Q: How does a binder grip a site that combines a strand's hydrogen-bonding backbone with greasy side chains and nearby charges? The target is the THUMP domain of a probable tRNA sulfurtransferase from Bacillus velezensis.

Its sequence is: EEICSLLKNIFGIQSFSLAIKCESKLEDIKKTALAAIEGEYKPGNTFKVETKRAYKQFELDTNAMNAEIGGHILKNTDGLTVDVKHPDIPLRIEIREEATFLTIRN

The starting 77-residue minibinder is: SREIRISIYDKNGNVIANYVFKDGVLSLKISESVKNKKLRRFLRLVYRTLKEVLKVTTSPMALLRVVEKLVKEYRSQ

Predicted structure:
Amino acid sequence: EEICSLLKNIFGIQSFSLAIKCESKLEDIKKTALAAIEGEYKPGNTFKVETKRAYKQFELDTNAMNAEIGGHILKNTDGLTVDVKHPDIPLRIEIREEATFLTIRN
Amino acid sequence: SREIRISIYDKNGNVIANYVFKDGVLSLKISESVKNKKLRRFLRLVYRTLKEVLKVTTSPMALLRVVEKLVKEYRSQ
Repeated sequence: EEICSLLKNIFGIQSFSLAIKCESKLEDIKKTALAAIEGEYKPGNTFKVETKRAYKQFELDTNAMNAEIGGHILKNTDGLTVDVKHPDIPLRIEIREEATFLTIRN
Repeated sequence: SREIRISIYDKNGNVIANYVFKDGVLSLKISESVKNKKLRRFLRLVYRTLKEVLKVTTSPMALLRVVEKLVKEYRSQ
């Protein structure tokens, strides 16, 4: 079993990711984050927002950004809760001057 | 507006394929490092499948679930 899994990885695919690109503006990021989760979450799912600010002049710091996006999601969904250790939906937000990228692993 | 990107990685963290949906168009770029014909055929199957799914939904999570299912099936062969 372990050897078969290792051989499958040798044949080329280890992982994959989803990224969504939007403008580096708070309202665009909020809208994009909600859209990424809204059609796919199930009641009882947990999530985590983790922001990285490569664009240091962005109007909100990292903690404020995590709180703002997390709050927006909670307000506009039903049955989602936050789990910082083992979220069902880990949402990473990387804010760069040219654009923002939202990444969901799995 | 917004762009949806699905990237597929090898064991070394290198991107071997990018699927980009922007302005209503899905594009695929396969790394030149991918020499295996079975893998290249699979990556093109993913493209064709995503094109069909995009006719009925642009949900990023729905697209991700399709890729997950196809990769799981590929790995089980």

A: The binder's first strand pairs with the target backbone between Q14 and K21. Its helices cover target I13, F16, L18 and I20, and binder R65 forms a salt bridge with target E40. All structures and outcomes here are computed, not measured. Each mutant is compared with its parent, the best design so far.

Q: Does I6S in the binder make binding tighter, looser or the same?

A: Much looser, by prediction. I6, on the first strand, only grazes target S17 and L18, and the mutant has no reliable bound structure. The contacts explain little, though isoleucine may support the strand or the binder's core.

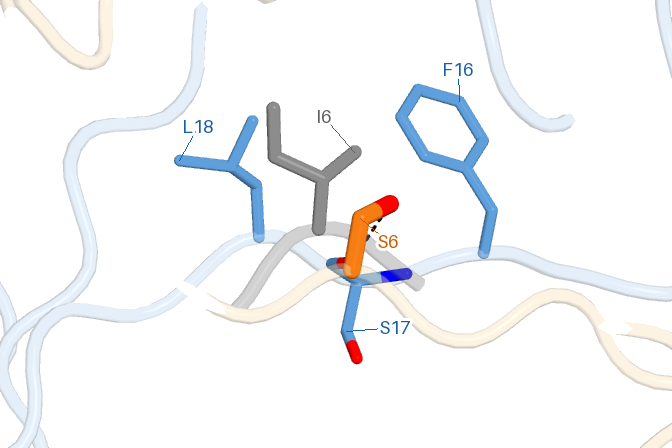
I6S is shown with the old side chain gray, the new one orange, and target F16, S17 and L18 blue. Throughout, dashed lines are the polar contacts of just the one model drawn; the description keeps to bonds found in a majority of the models.

Q: Does K11I/V67A gain or lose affinity?

A: It loses predicted affinity. In the parent, loop residue K11 brushes target I10 and Q14, while V67 in the second helix rests against target F16. The mutant cannot be placed with confidence. Alanine may cover the ring poorly, but either substitution could be responsible.

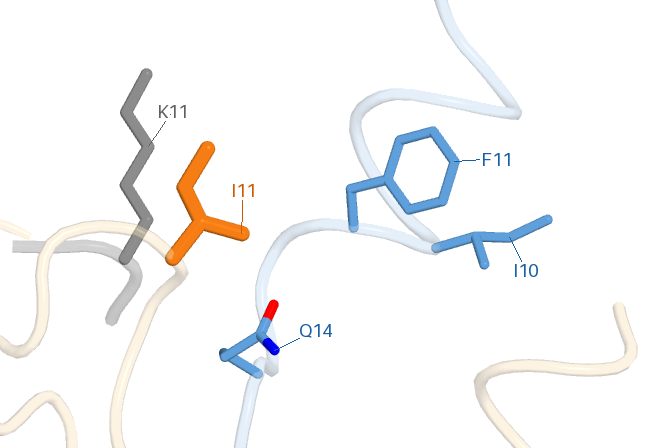
K11I is shown with target I10, F11 and Q14.

Q: What would you expect from R2M?

A: Expect much stronger binding, probably. In the N-terminal loop, arginine touches target I20; methionine keeps that contact and also reaches target T32. A flexible, uncharged side chain plausibly suits this largely nonpolar patch. This mutant becomes the parent.

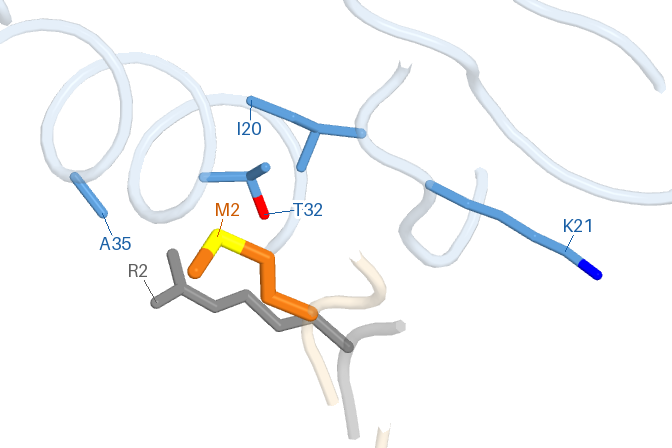
R2M is shown with target I20, K21, T32 and A35.

Q: What does I6Q/A62K do to affinity?

A: It lowers computed affinity. Q6 hydrogen-bonds to the backbone of target S17 and touches target L18. In the second helix, K62 leans on target E40 but lacks alanine's backbone hydrogen bond to it. Other contacts form, while binder M2 loses target T32. Neither substitution can be blamed alone.

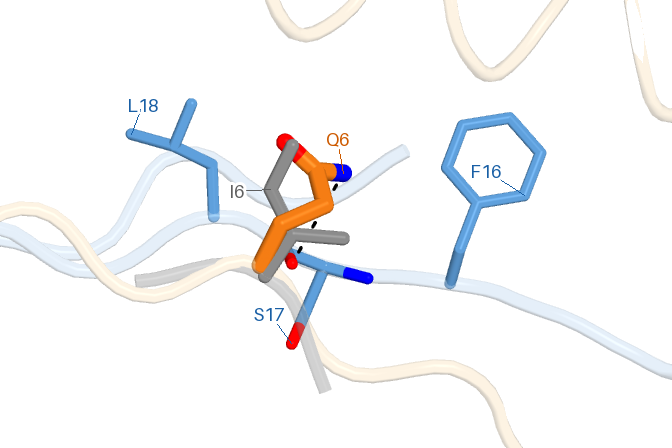
I6Q is shown with target F16, S17 and L18.

Q: What is the verdict on R5F: tighter, looser or the same?

A: About the same, as modelled, so the parent stays. This strand position keeps its backbone hydrogen bond with target A19, and the ring adds contact with that residue. Backbone pairing may matter more than the extra surface.

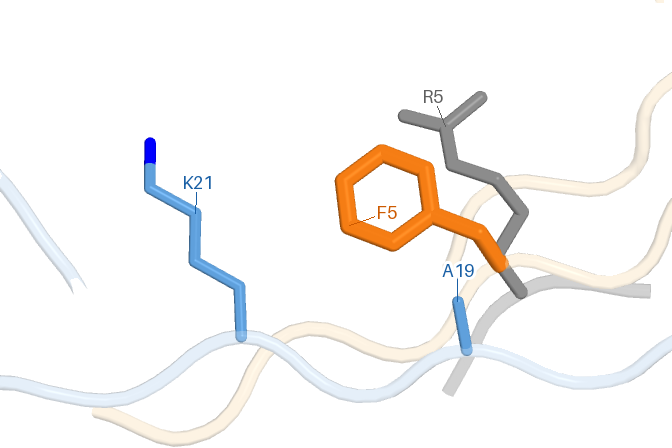
R5F is shown with target A19 and K21.

Q: Does I6G/Y74V gain or lose against the parent?

A: It loses a great deal of predicted affinity, and no dependable complex emerges. Glycine may loosen the strand, while valine may fall short of target I13, which Y74 reaches from the second helix. Their effects cannot be separated.

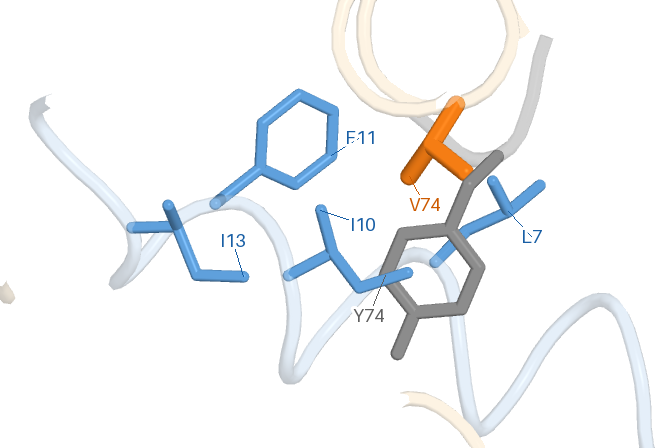
Y74V is shown with target L7, I10, F11 and I13.

Q: What should I expect with L64I?

A: Expect roughly unchanged binding. From the second helix, either isomer lies against target F16 and L18, suggesting some tolerance for a different hydrophobic shape. The parent keeps leucine.

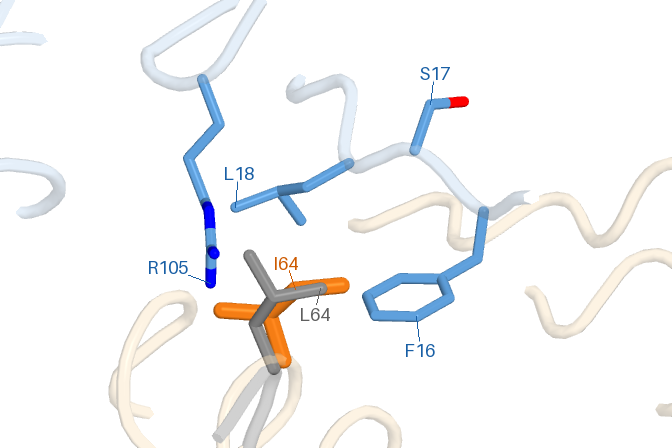
L64I is shown with target F16, S17, L18 and R105.

Q: How does A62F affect affinity?

A: It lowers it, in the prediction. The backbone hydrogen bond to target E40 survives, the ring adds contact there, and binder P60 gains target A36. These contacts do not explain the loss; perhaps bulk is awkward near the start of this helix.

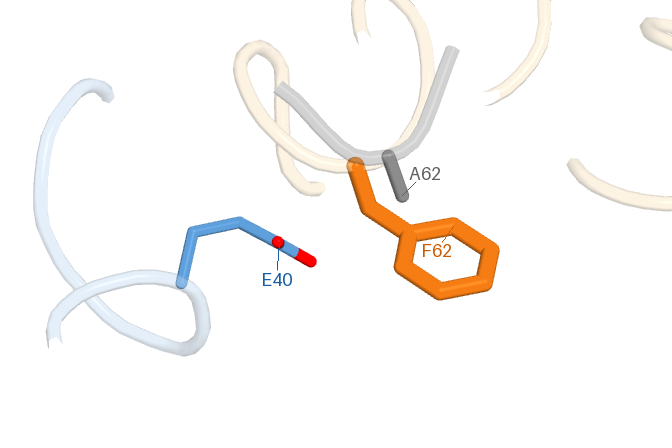
A62F is shown with target E40.

Q: Is F42K/R65Q tighter, looser or the same?

A: Far looser, as computed. F42 in the first helix covers target I13, whereas lysine finds no lasting contact. Q65 gives up the salt bridge and only skims target G39 and E40. Binder M2 also loses target T32, and binder Y74 loses target I13. Lost hydrophobic cover and lost charge pairing could both contribute.

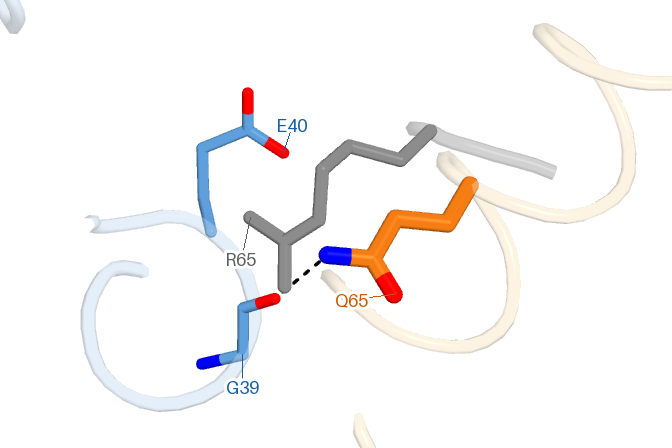
R65Q is shown with target G39 and E40.

Q: Is affinity gained or lost with M61N/V67S?

A: A large loss is predicted. M61, early in the second helix, spans target E40 and I104. Asparagine lies against target G39 and E40 and hydrogen-bonds to the backbone of target A36, leaving I104 behind. Binder S67 scarcely reaches target F16. Together, these polar replacements probably sacrifice useful nonpolar contact.

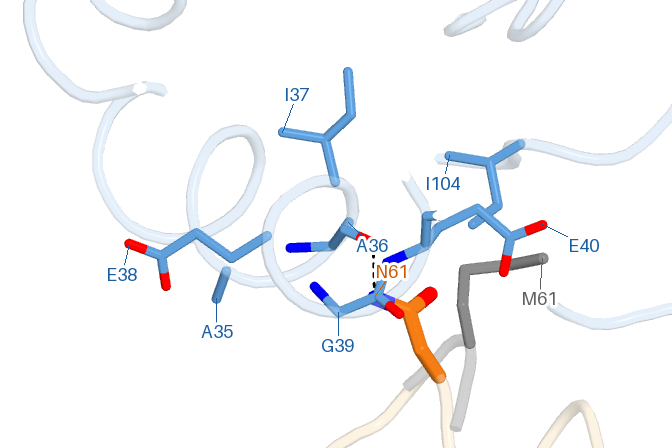
M61N is shown with target A36, G39, E40 and I104.

Q: What would you expect from M61K?

A: Expect weaker binding, likely. Lysine touches target G39 instead of E40 and I104. Binder E3 gains a salt bridge to target K21, and the strand gains contact with target L18, but binder M2, P60 and R65 lose their links to target T32, I20 and E40, respectively. Methionine seems to seat this region better.

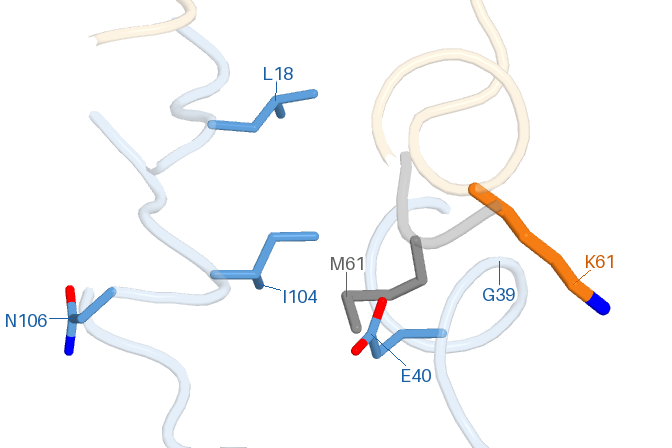
M61K is shown with target L18, G39, E40 and I104.

Q: What does E68L do to affinity?

A: It sharply lowers predicted affinity. Both side chains meet target F16 from the second helix, so the contacts leave the drop unexplained. An aromatic neighbour does not guarantee that a greasier residue helps.

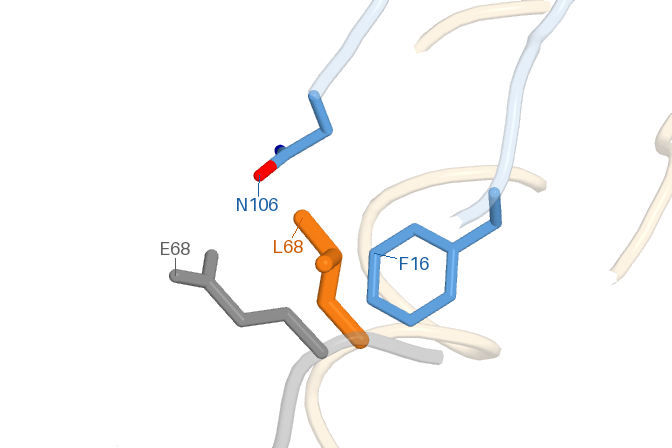
E68L is shown with target F16 and N106.

Q: What is your verdict on K11L?

A: Much the same binding is predicted. In this parent, K11 touches target N9. Leucine also reaches target G12 and Q14, with a backbone hydrogen bond to the latter. The added loop contacts bring no clear benefit, and lysine stays.

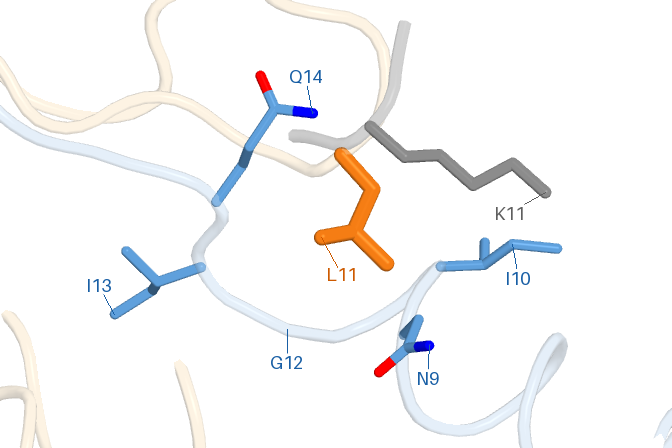
K11L is shown with target N9, G12 and Q14.

Q: Does E68D gain or lose affinity?

A: It loses modelled affinity. Aspartate retains the charge and the contact with target F16. Binder I4 and I6 gain target L18, while binder Y9 no longer rests against target S17. Since leucine also does poorly, both reach and charge may matter here.

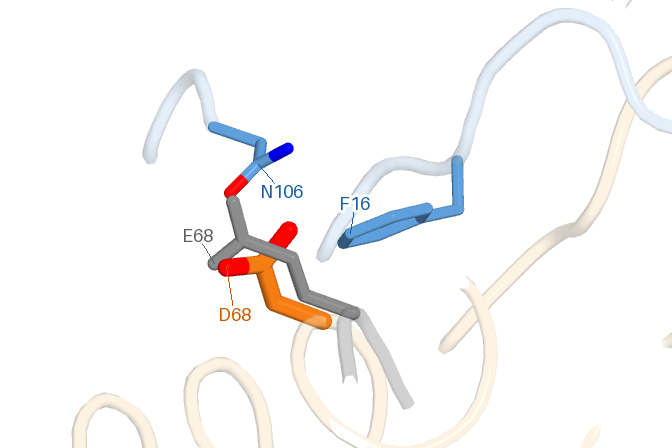
E68D is shown with target F16 and N106.

Q: What should I expect from R5I/R75K?

A: Expect stronger binding, probably. I5 preserves backbone pairing with target A19 and adds contact with target K21. Near the second helix's end, K75 hydrogen-bonds to the backbone of target Q14, dropping arginine's bond to target I13. Binder K11 also gains target Q14. Isoleucine's preference for strands may help, but neither substitution is isolated. Both pass into the new parent.

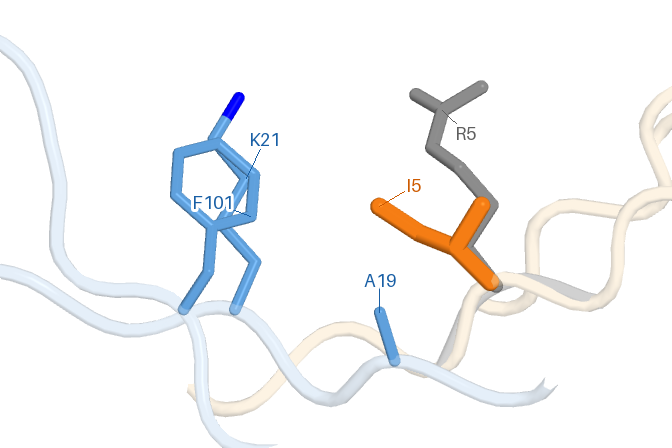
R5I is shown with target A19, K21 and F101.

Q: What does K11Y do to affinity?

A: Nothing meaningful; predicted affinity holds steady. Lysine now touches target I10 and Q14, whereas tyrosine spreads across target K8, G12, I13 and Q14 and hydrogen-bonds to the I13 backbone. This loop position again appears tolerant, and the parent is unchanged.

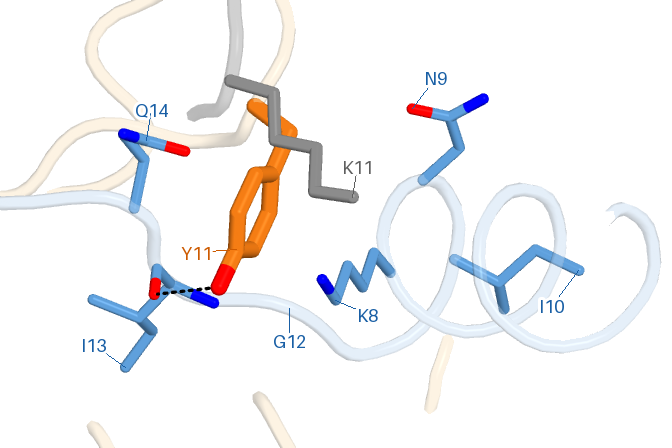
K11Y is shown with target K8, G12, I13 and Q14.

Q: Is S7A/E68L tighter, looser or the same?

A: Much looser, by prediction. On the strand, A7 keeps the backbone pairing with target S17. L68 still meets target F16 but forfeits the salt bridge that glutamate makes with target R105 in this parent. Binder I5 also loses target K21. E68L is the likelier cause, given its earlier effect alone.

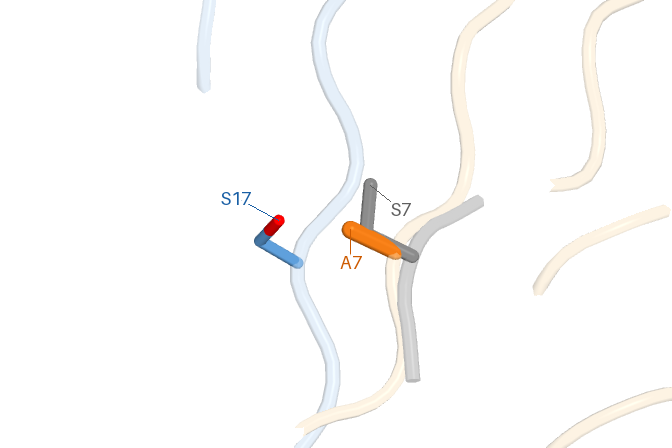
S7A is shown with target S17.

Q: Which design comes out best overall?

A: The one carrying R2M/R5I/R75K, which has a confidently modelled interface and is predicted to bind far better than the start.

Its sequence is: SMEIIISIYDKNGNVIANYVFKDGVLSLKISESVKNKKLRRFLRLVYRTLKEVLKVTTSPMALLRVVEKLVKEYKSQ

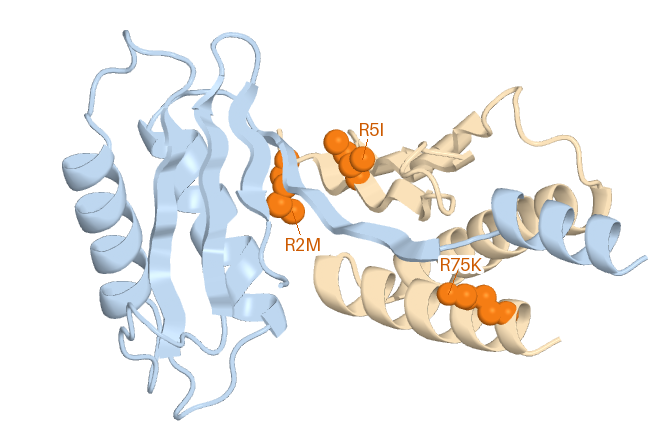
The final complex is shown with the target pale blue, the binder pale orange, and the R2M/R5I/R75K side chains as orange spheres.

Q: What does this target want from a binder?

A: The predictions favor a paired strand flanked by hydrophobic cover. Binder positions 3, 5, 7 and 9 supply backbone hydrogen bonds, and methionine at 2, the clearest single gain, reaches target I20 and T32. Binder I8, L39, F42 and Y74 surround target I13; binder L64, V67 and V71 cover target F16; and binder P60 and M61 extend the cover to target L18, I20 and I104.

They also favor isoleucine at binder position 6, a small residue at 62, glutamate at 68, and I5 together with K75. They argue against polar replacements at the hydrophobic positions, bulk at 62, and shortening E68 or making it greasy. Extra contacts alone, as at position 11, need not improve predicted binding.